# Side-chain preferences of a minibinder against a DUF2442 domain

The target is a DUF2442 domain-containing protein from the Terrabacteria group, and the sequence used may cover only one domain.

Target sequence: MLNFPNVKHVSPLPEQRIEIQYENGETKIFDVSPYIKGSWYGQLANPDIFATVHPAGDTVMWRDGQDIAPHELYELSTPA

The site includes an aromatic patch (Y35, W40, Y41) with its K37–S39 loop, a stretch from D67 to E75 containing several acidic residues, and the N-terminal residues M1, L2 and F4. An 83-residue helical minibinder faces it with helices 1, 3 and 4 and a loop.

Starting binder: SEEERRRLRAVAEEIYAEARERIEEGGDLAAIFREAARLAKERGSDYYFPSYFLRRVANELDLSDAQEDILVDAKREWKEENR

The predicted pose of the binder on its target:
């Protein structure tokens, strides 16, 4: 079973990015913009919805249930 | 471990590639998703597969809104059944 660190805090940033503080002490920035496409993930283009991002274990989730695969969140983000 | 992460990513990629082929051939989206999720769970890659699958499909295929709704519903139902 693959394990990734849990998300401690997440904050929205301009240009459809999020800042992620992991419980292991890492702070990383993830660009959500490539995900914002179609009818489901496209809802995240609304800034009021985008701002609802919150920790969900080893990933993040938005109000209506959109989430990111933990390996994509951790591995594709860049150190802050 | 890094080797285990690499192995599980490869499993997820293999399952996605086969499911994508079935989607492109006009298969039943809900059934394809459920079989792919089941295979991922059996092979230990279920932690990230449903969201990974949905992201890959949304980014790589030009699905209609109705087709996306089918997959979103299937993911929701799968998560409920596998809590």
């Amino acid at each position: 079973m693959l394990n990734f660190p849990n998300v401690k805090h997440v904050s929205p940033l301009p240009e459809q990015r999020i800042e992620i503080q992991y419980e292991n002490g890492e702070t990383k920035i993830f660009d959500v913009s490539p995900y914002i496409k179609g009818s489901w993930y496209g809802q995240l283009a609304n800034p009021d919805i985008f701002a609802t991002v919150h920790p969900a274990g080893d990933t993040v989730m938005w109000r209506d249930g959109q989430d990111i695969a933990p390996h994509e969140l951790y591995e594709l983000s860049t150190p802050a | 471990s890094e080797e285990e992460r690499r192995r599980l990513r490869a499993v997820a990629e293999e399952i996605y590639a086969e499911a994508r082929e079935r989607i492109e051939e006009g298969g039943d989206l809900a059934a394809i998703f459920r079989e792919a999720a089941r295979l991922a769970k059996e092979r230990g890659s279920d932690y990230y597969f449903p969201s990974y699958f949905l992201r890959r499909v949304a980014n790589e295929l030009d699905l209609s809104d109705a087709q996306e709704d089918i997959l979103v519903d299937a993911k929701r139902e799968w998560k409920e059944e596998n809590r």

All structures and outcomes here are computed predictions, and none is an experimental measurement. Each round mutates the reference, meaning the best design so far, and is compared with it.

## Helix 3 and the surrounding contacts

Round 1 tests S51N in helix 3, and the predicted effect is negative. The serine hydrogen-bonds to target D67 and lies against target A69, whereas the variant has no reliable modelled placement. Asparagine can also donate a hydrogen bond, so its extra bulk may be the difficulty.

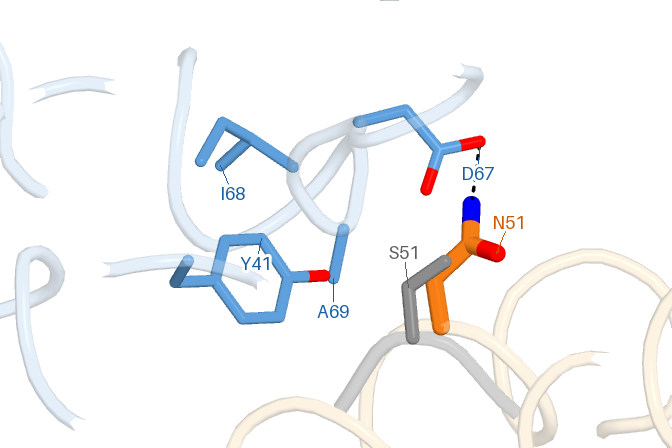
S51N near target D67 and A69, with the old side chain in gray, the new one in orange and target residues in blue. Here and below, any dashes link polar atoms that lie close in one sampled model; the text goes by what most predictions agree on, which may be fewer bonds.

In round 2, R55F ranks worse. This helix 3 arginine rests on target Y35 and forms a salt bridge with target E72. With phenylalanine the complex becomes uncertain, plausibly because a rigid ring offers the glutamate no polar partner.

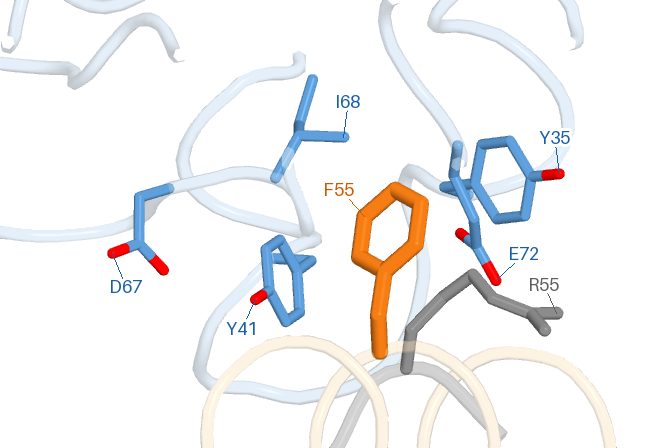
R55F beside target Y35, Y41 and E72.

Round 3 combines L54M and N59E in helix 3 and is predicted to weaken binding. Binder L54 sits against target W40 and Y41, while N59 hydrogen-bonds to the backbone of target P34 and, through its own backbone, to K37. The variant cannot be placed with confidence. Glutamate lacks asparagine's side-chain donor and methionine is more flexible than leucine, so either could contribute.

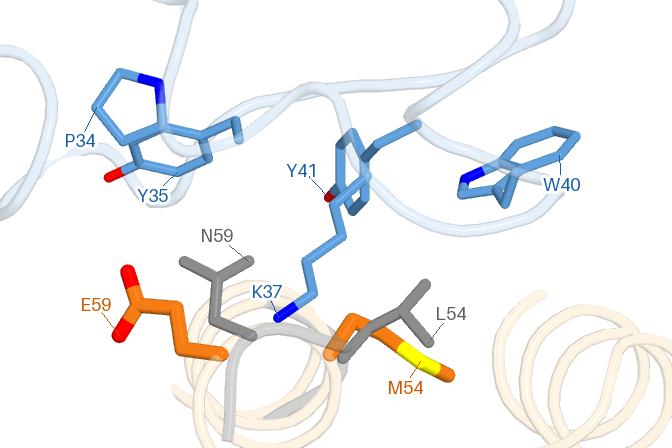
N59E and L54M, laid onto the earlier design's pose, near target P34, K37, W40 and Y41.

The round 4 pair, L8V in helix 1 and E68P in helix 4, ranks worse. Binder L8 touches target L2, and binder E68 hydrogen-bonds to target S39 and the backbone of S39 and W40. No dependable pose emerges. Proline removes those acceptors and tends to disrupt helices, although the shorter valine may also matter.

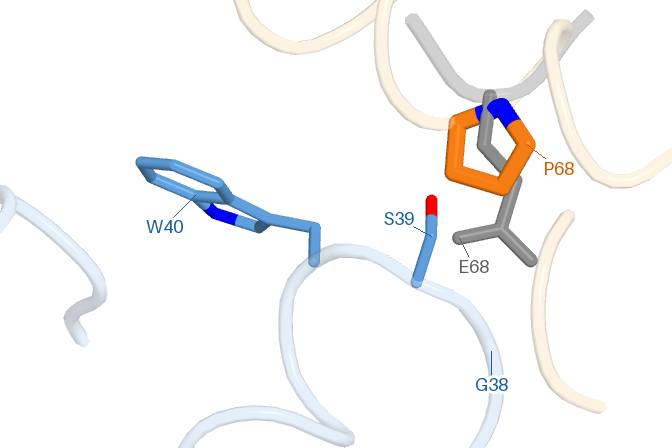
E68P, laid onto the earlier design's pose, beside target G38, S39 and W40.

For L8F with R55L, in round 5, the predicted effect is negative. A larger residue replaces the leucine facing target L2, and position 55 can no longer pair with target E72. The binding mode is unresolved, and the loss cannot be assigned to either mutation.

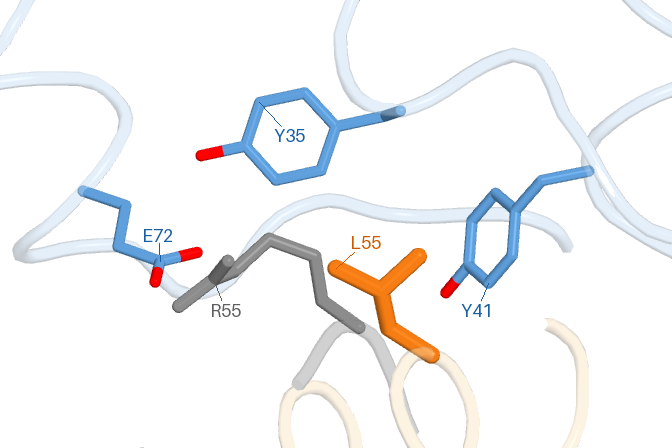
R55L near target Y35, Y41 and E72.

Round 6 introduces R9A in helix 1 and K79F in helix 4, and the variant ranks worse. Binder R9 forms a salt bridge with target E75, as K79 does with target D67. Stripping positive charge from opposite these acidic residues may explain why the model no longer settles on a pose.

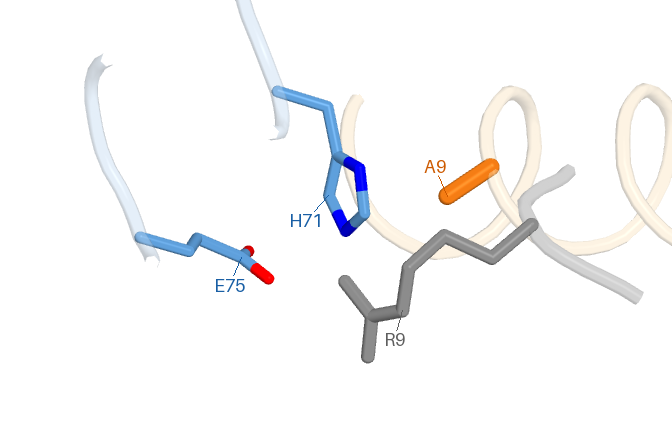
R9A near target H71 and E75.

A58W in helix 3 and E68S in helix 4, tested in round 7, are predicted to weaken binding. Binder A58 only grazes target K37, and the variant's placement is uncertain. Tryptophan may be too large, or serine too short to reach target S39 and W40 as the glutamate does.

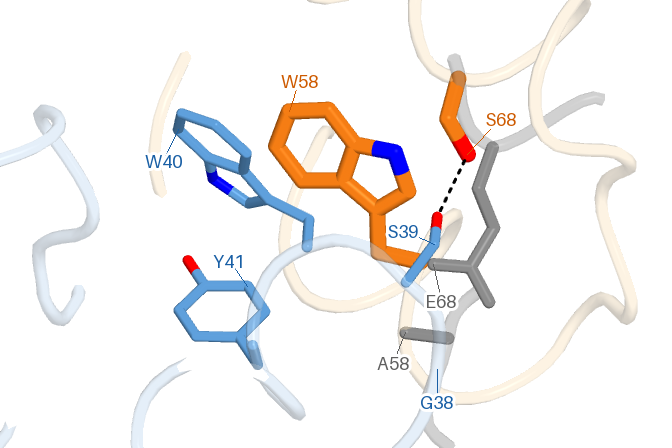
E68S and A58W around target G38, S39, W40 and Y41.

Round 8 tests R55Q, which leaves the ranking essentially unchanged. The salt bridge to target E72 becomes a hydrogen bond. Glutamine keeps the contact with target Y35, adds Y41 and I68, and hydrogen-bonds to the A69 backbone. Elsewhere, binder Y48 gains contact with target P70, and N59 a hydrogen bond to K37. A flexible polar donor apparently suffices at position 55, even without a charge. The starting design remains the reference.

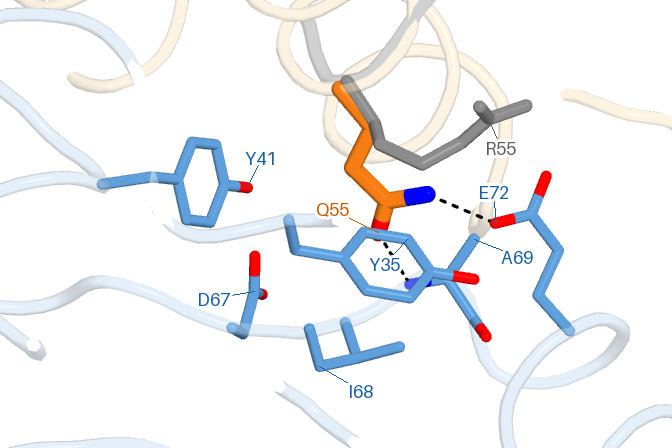
R55Q among target Y35, Y41, I68, A69 and E72.

## Helix 4 and the region around target W40

In round 9, D65E in helix 4 is predicted to strengthen binding. Aspartate and glutamate both lie against target S39, so the contacts do not explain the gain. Glutamate's longer reach or greater helix propensity may help. This variant becomes the reference.

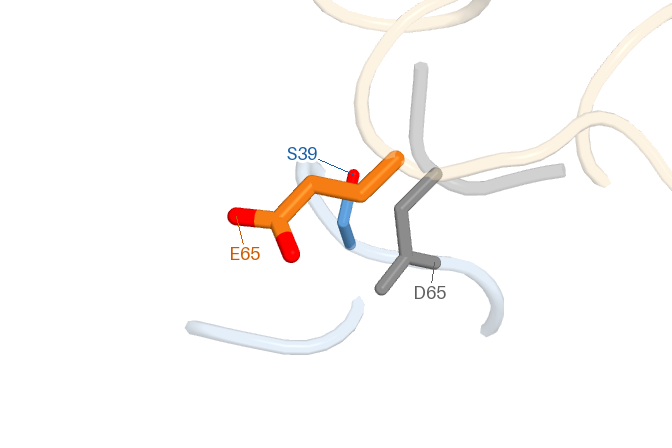
D65E next to target S39.

Round 10 tests A58F, and the predicted effect is neutral. Alanine only brushes target K37 and Y41, whereas phenylalanine settles against W40 and Y41. Binder Y47 also gains contact with target F4. The added aromatic packing does not improve the ranking here, and the mutation is not kept.

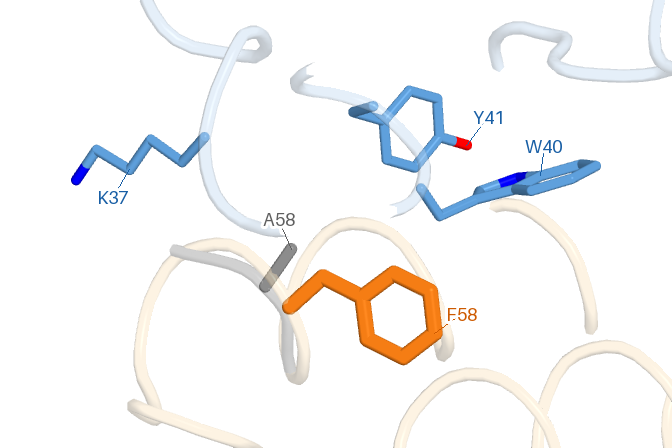
A58F near target K37, W40 and Y41.

R55G with V72A, in round 11, ranks far worse. Glycine removes the side chain that meets target Y35 and E72 and may loosen helix 3. In helix 4, alanine shortens the residue resting on target W40. Either loss could underlie the absence of a trustworthy pose.

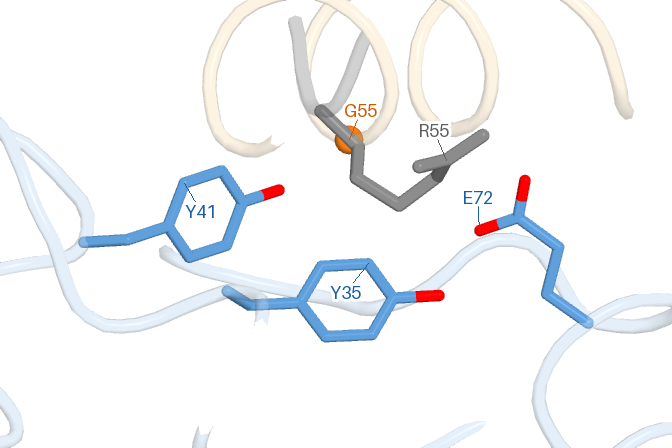
R55G near target Y35, Y41 and E72.

Round 12 pairs A58E with E65D, and the predicted effect is negative. The variant, whose placement is unclear, puts a charge near target K37 and Y41 and restores the aspartate facing S39. Because that reversal undoes the gain of round 9, the result says little about glutamate at position 58.

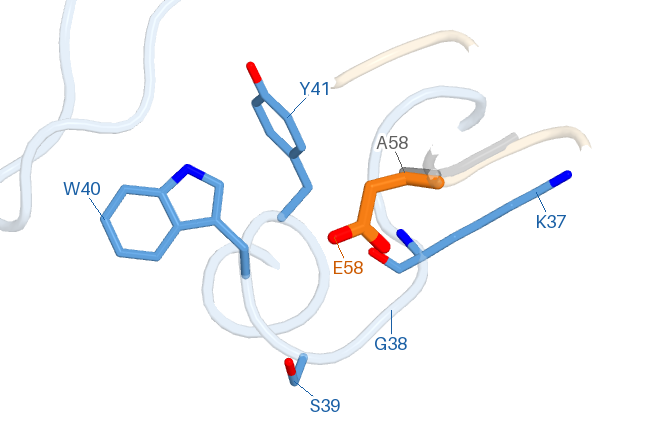
A58E near target K37, W40 and Y41.

In round 13, Y52F in helix 3 and V72F in helix 4 rank worse. Binder Y52 lies against target H71, but F52 loses that contact and only skims target A69 and E72. Binder F72 keeps target W40 and also reaches G65. The missing hydroxyl may shift the ring at 52, or the bulk at 72 may disturb the fit.

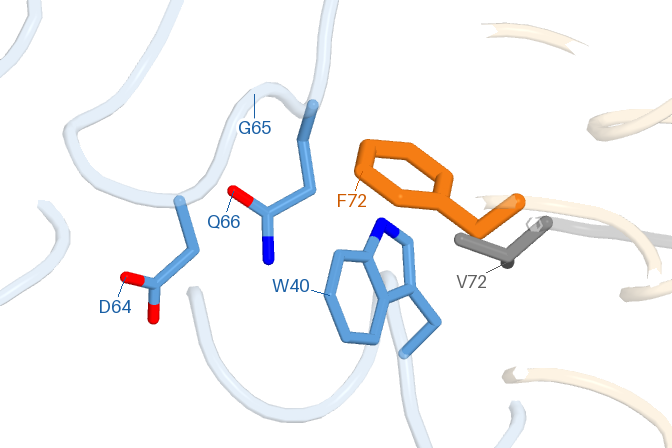
V72F near target W40, D64, G65 and Q66.

Round 14 makes the helix 4 mutations K75D and K79L, which are predicted to weaken binding greatly. Binder K75 forms a salt bridge with target D67, while K79 in this reference lies only at the fringe of target M61 and D67. The variant has no convincing pose. Repulsion between the new aspartate and target D67 is a likely factor, though it is not tested alone.

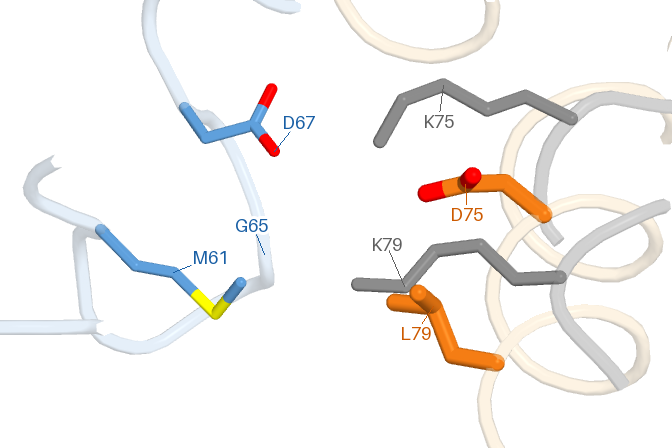
K75D and K79L near target M61, G65 and D67.

## The target's N-terminus and aromatic patch

R5S in helix 1, the mutation of round 15, ranks far worse. The arginine lies along target L2 and F4 and forms a salt bridge with target E75. Serine is too short to do the same, and the complex becomes uncertain, suggesting that this reference depends on those contacts.

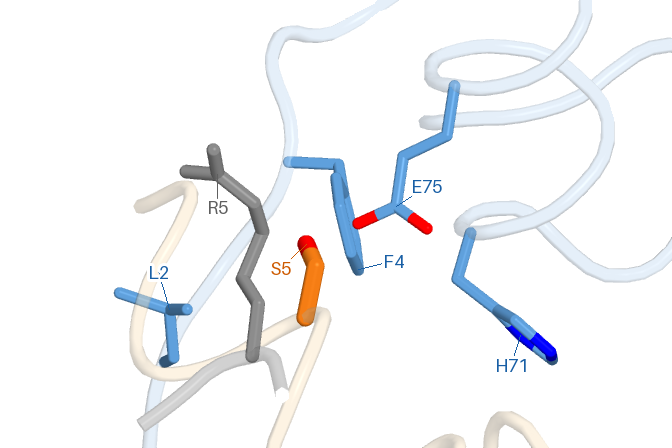
R5S, laid onto the earlier design's pose, near target L2, F4, H71 and E75.

Round 16 combines A58F with K75L, and the predicted effect is strongly positive. Binder F58 again meets target W40 and Y41, while L75 gives up the salt bridge to target D67 and only brushes W40. Binder Y47 gains target F4, and contact with target A69 passes from binder Y48 to Y52. Since A58F alone is neutral on the same reference, K75L makes the difference, by itself or in cooperation with F58. Its slight contact hardly explains so large a gain, but a more nonpolar setting for target W40 may contribute. Both mutations enter the reference.

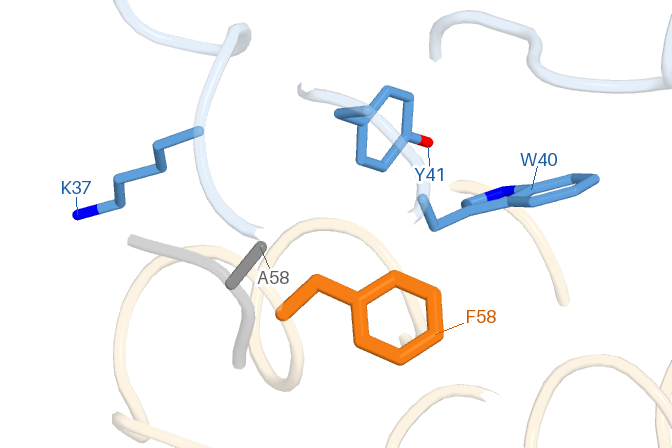
A58F beside target K37, W40 and Y41.

Y47W with R55Y, in round 17, ranks far worse. Binder Y47, in the loop, lies against target F4 and P70 and hydrogen-bonds to target D58, while R55 still meets target Y35 and E72. The variant is not reliably placed. Tryptophan loses the hydroxyl and adds bulk, and tyrosine again puts a rigid ring at 55, so either may be responsible.

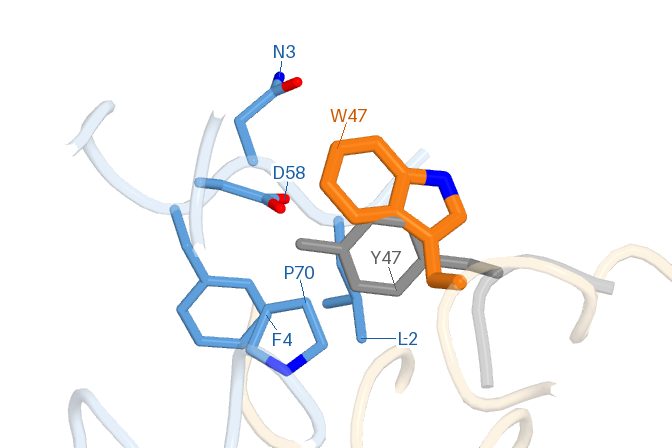
Y47W near target L2, F4, D58 and P70.

In round 18, R5S together with N59L is predicted to strengthen binding. Binder R5 now hydrogen-bonds to the target M1 backbone and contacts L2 and F4, without its earlier salt bridge, and serine keeps only a light touch on M1 and L2. Leucine at 59 trades a hydrogen bond to the target Y35 backbone for packing against Y35 and Y41, retaining the backbone hydrogen bond to K37. That packing may drive the gain, and R5 may matter less than in round 15, but neither mutation is tested alone on this reference. Both are carried forward.

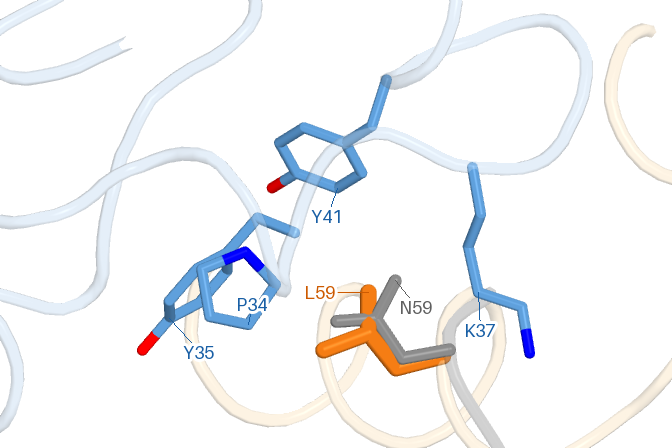
N59L among target P34, Y35, K37 and Y41.

Round 19 tests E4Q in helix 1 with F58Y, and the predicted effect is strongly negative. Binder E4 makes only marginal contact with target M1, whereas F58 rests on target W40 and Y41. The variant's pose is undetermined. A hydroxyl forced into the aromatic patch is the more plausible cause, but E4Q cannot be excluded.

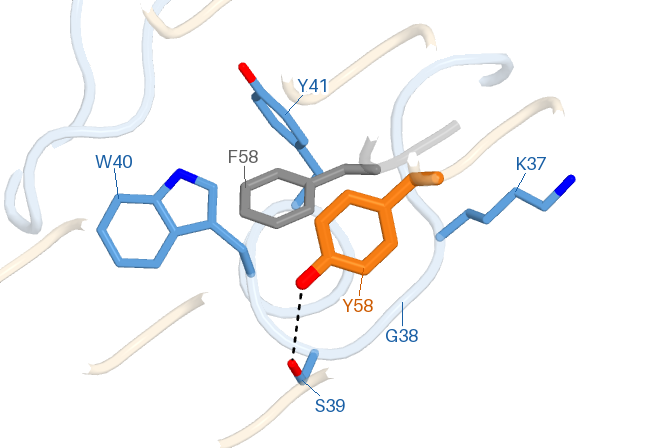
F58Y near target K37, W40 and Y41.

## The interface as a whole

The best design is the round 18 variant, carrying R5S, A58F, N59L, D65E and K75L. It ranks far better than the start, and its interface is predicted with confidence.

Final binder: SEEESRRLRAVAEEIYAEARERIEEGGDLAAIFREAARLAKERGSDYYFPSYFLRRVFLELDLSEAQEDILVDALREWKEENR

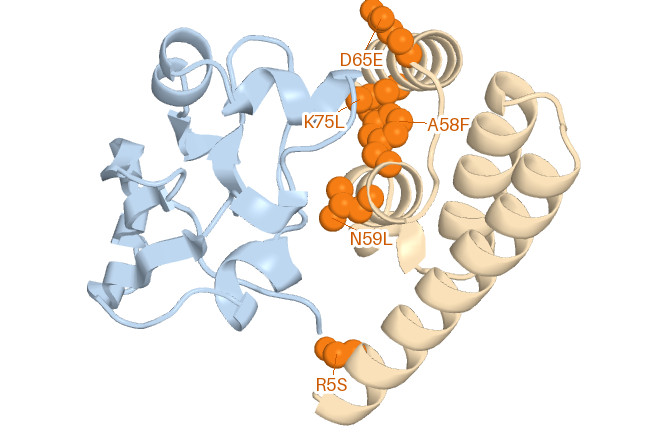
The final complex, with the target in pale blue, the binder in pale orange and side chains that differ from the start as orange spheres.

The predictions favor nonpolar coverage of target Y35, W40 and Y41 by binder F58, L59 and V72, with L75 nearby, although these gains appear only in combinations. Around that patch they favor a small hydroxyl at binder position 51 for target D67, arginine or glutamine at 55 for target E72, and glutamate at 65 beside target S39. The best design also retains binder E68 against the target S39–W40 backbone, R9 against target E75, L8 on target L2, and tyrosines at 47, 48 and 52 across target L2, F4 and A69–E72. Support for these is weaker, since none is mutated alone.

The predictions disfavor asparagine at binder position 51, phenylalanine at 55, and shortening R5 while it bridges to target E75. Paired mutations also caution against other nonpolar residues or tyrosine at 55, proline or serine at 68, an acid at 75, and rings larger or more polar than phenylalanine at 58.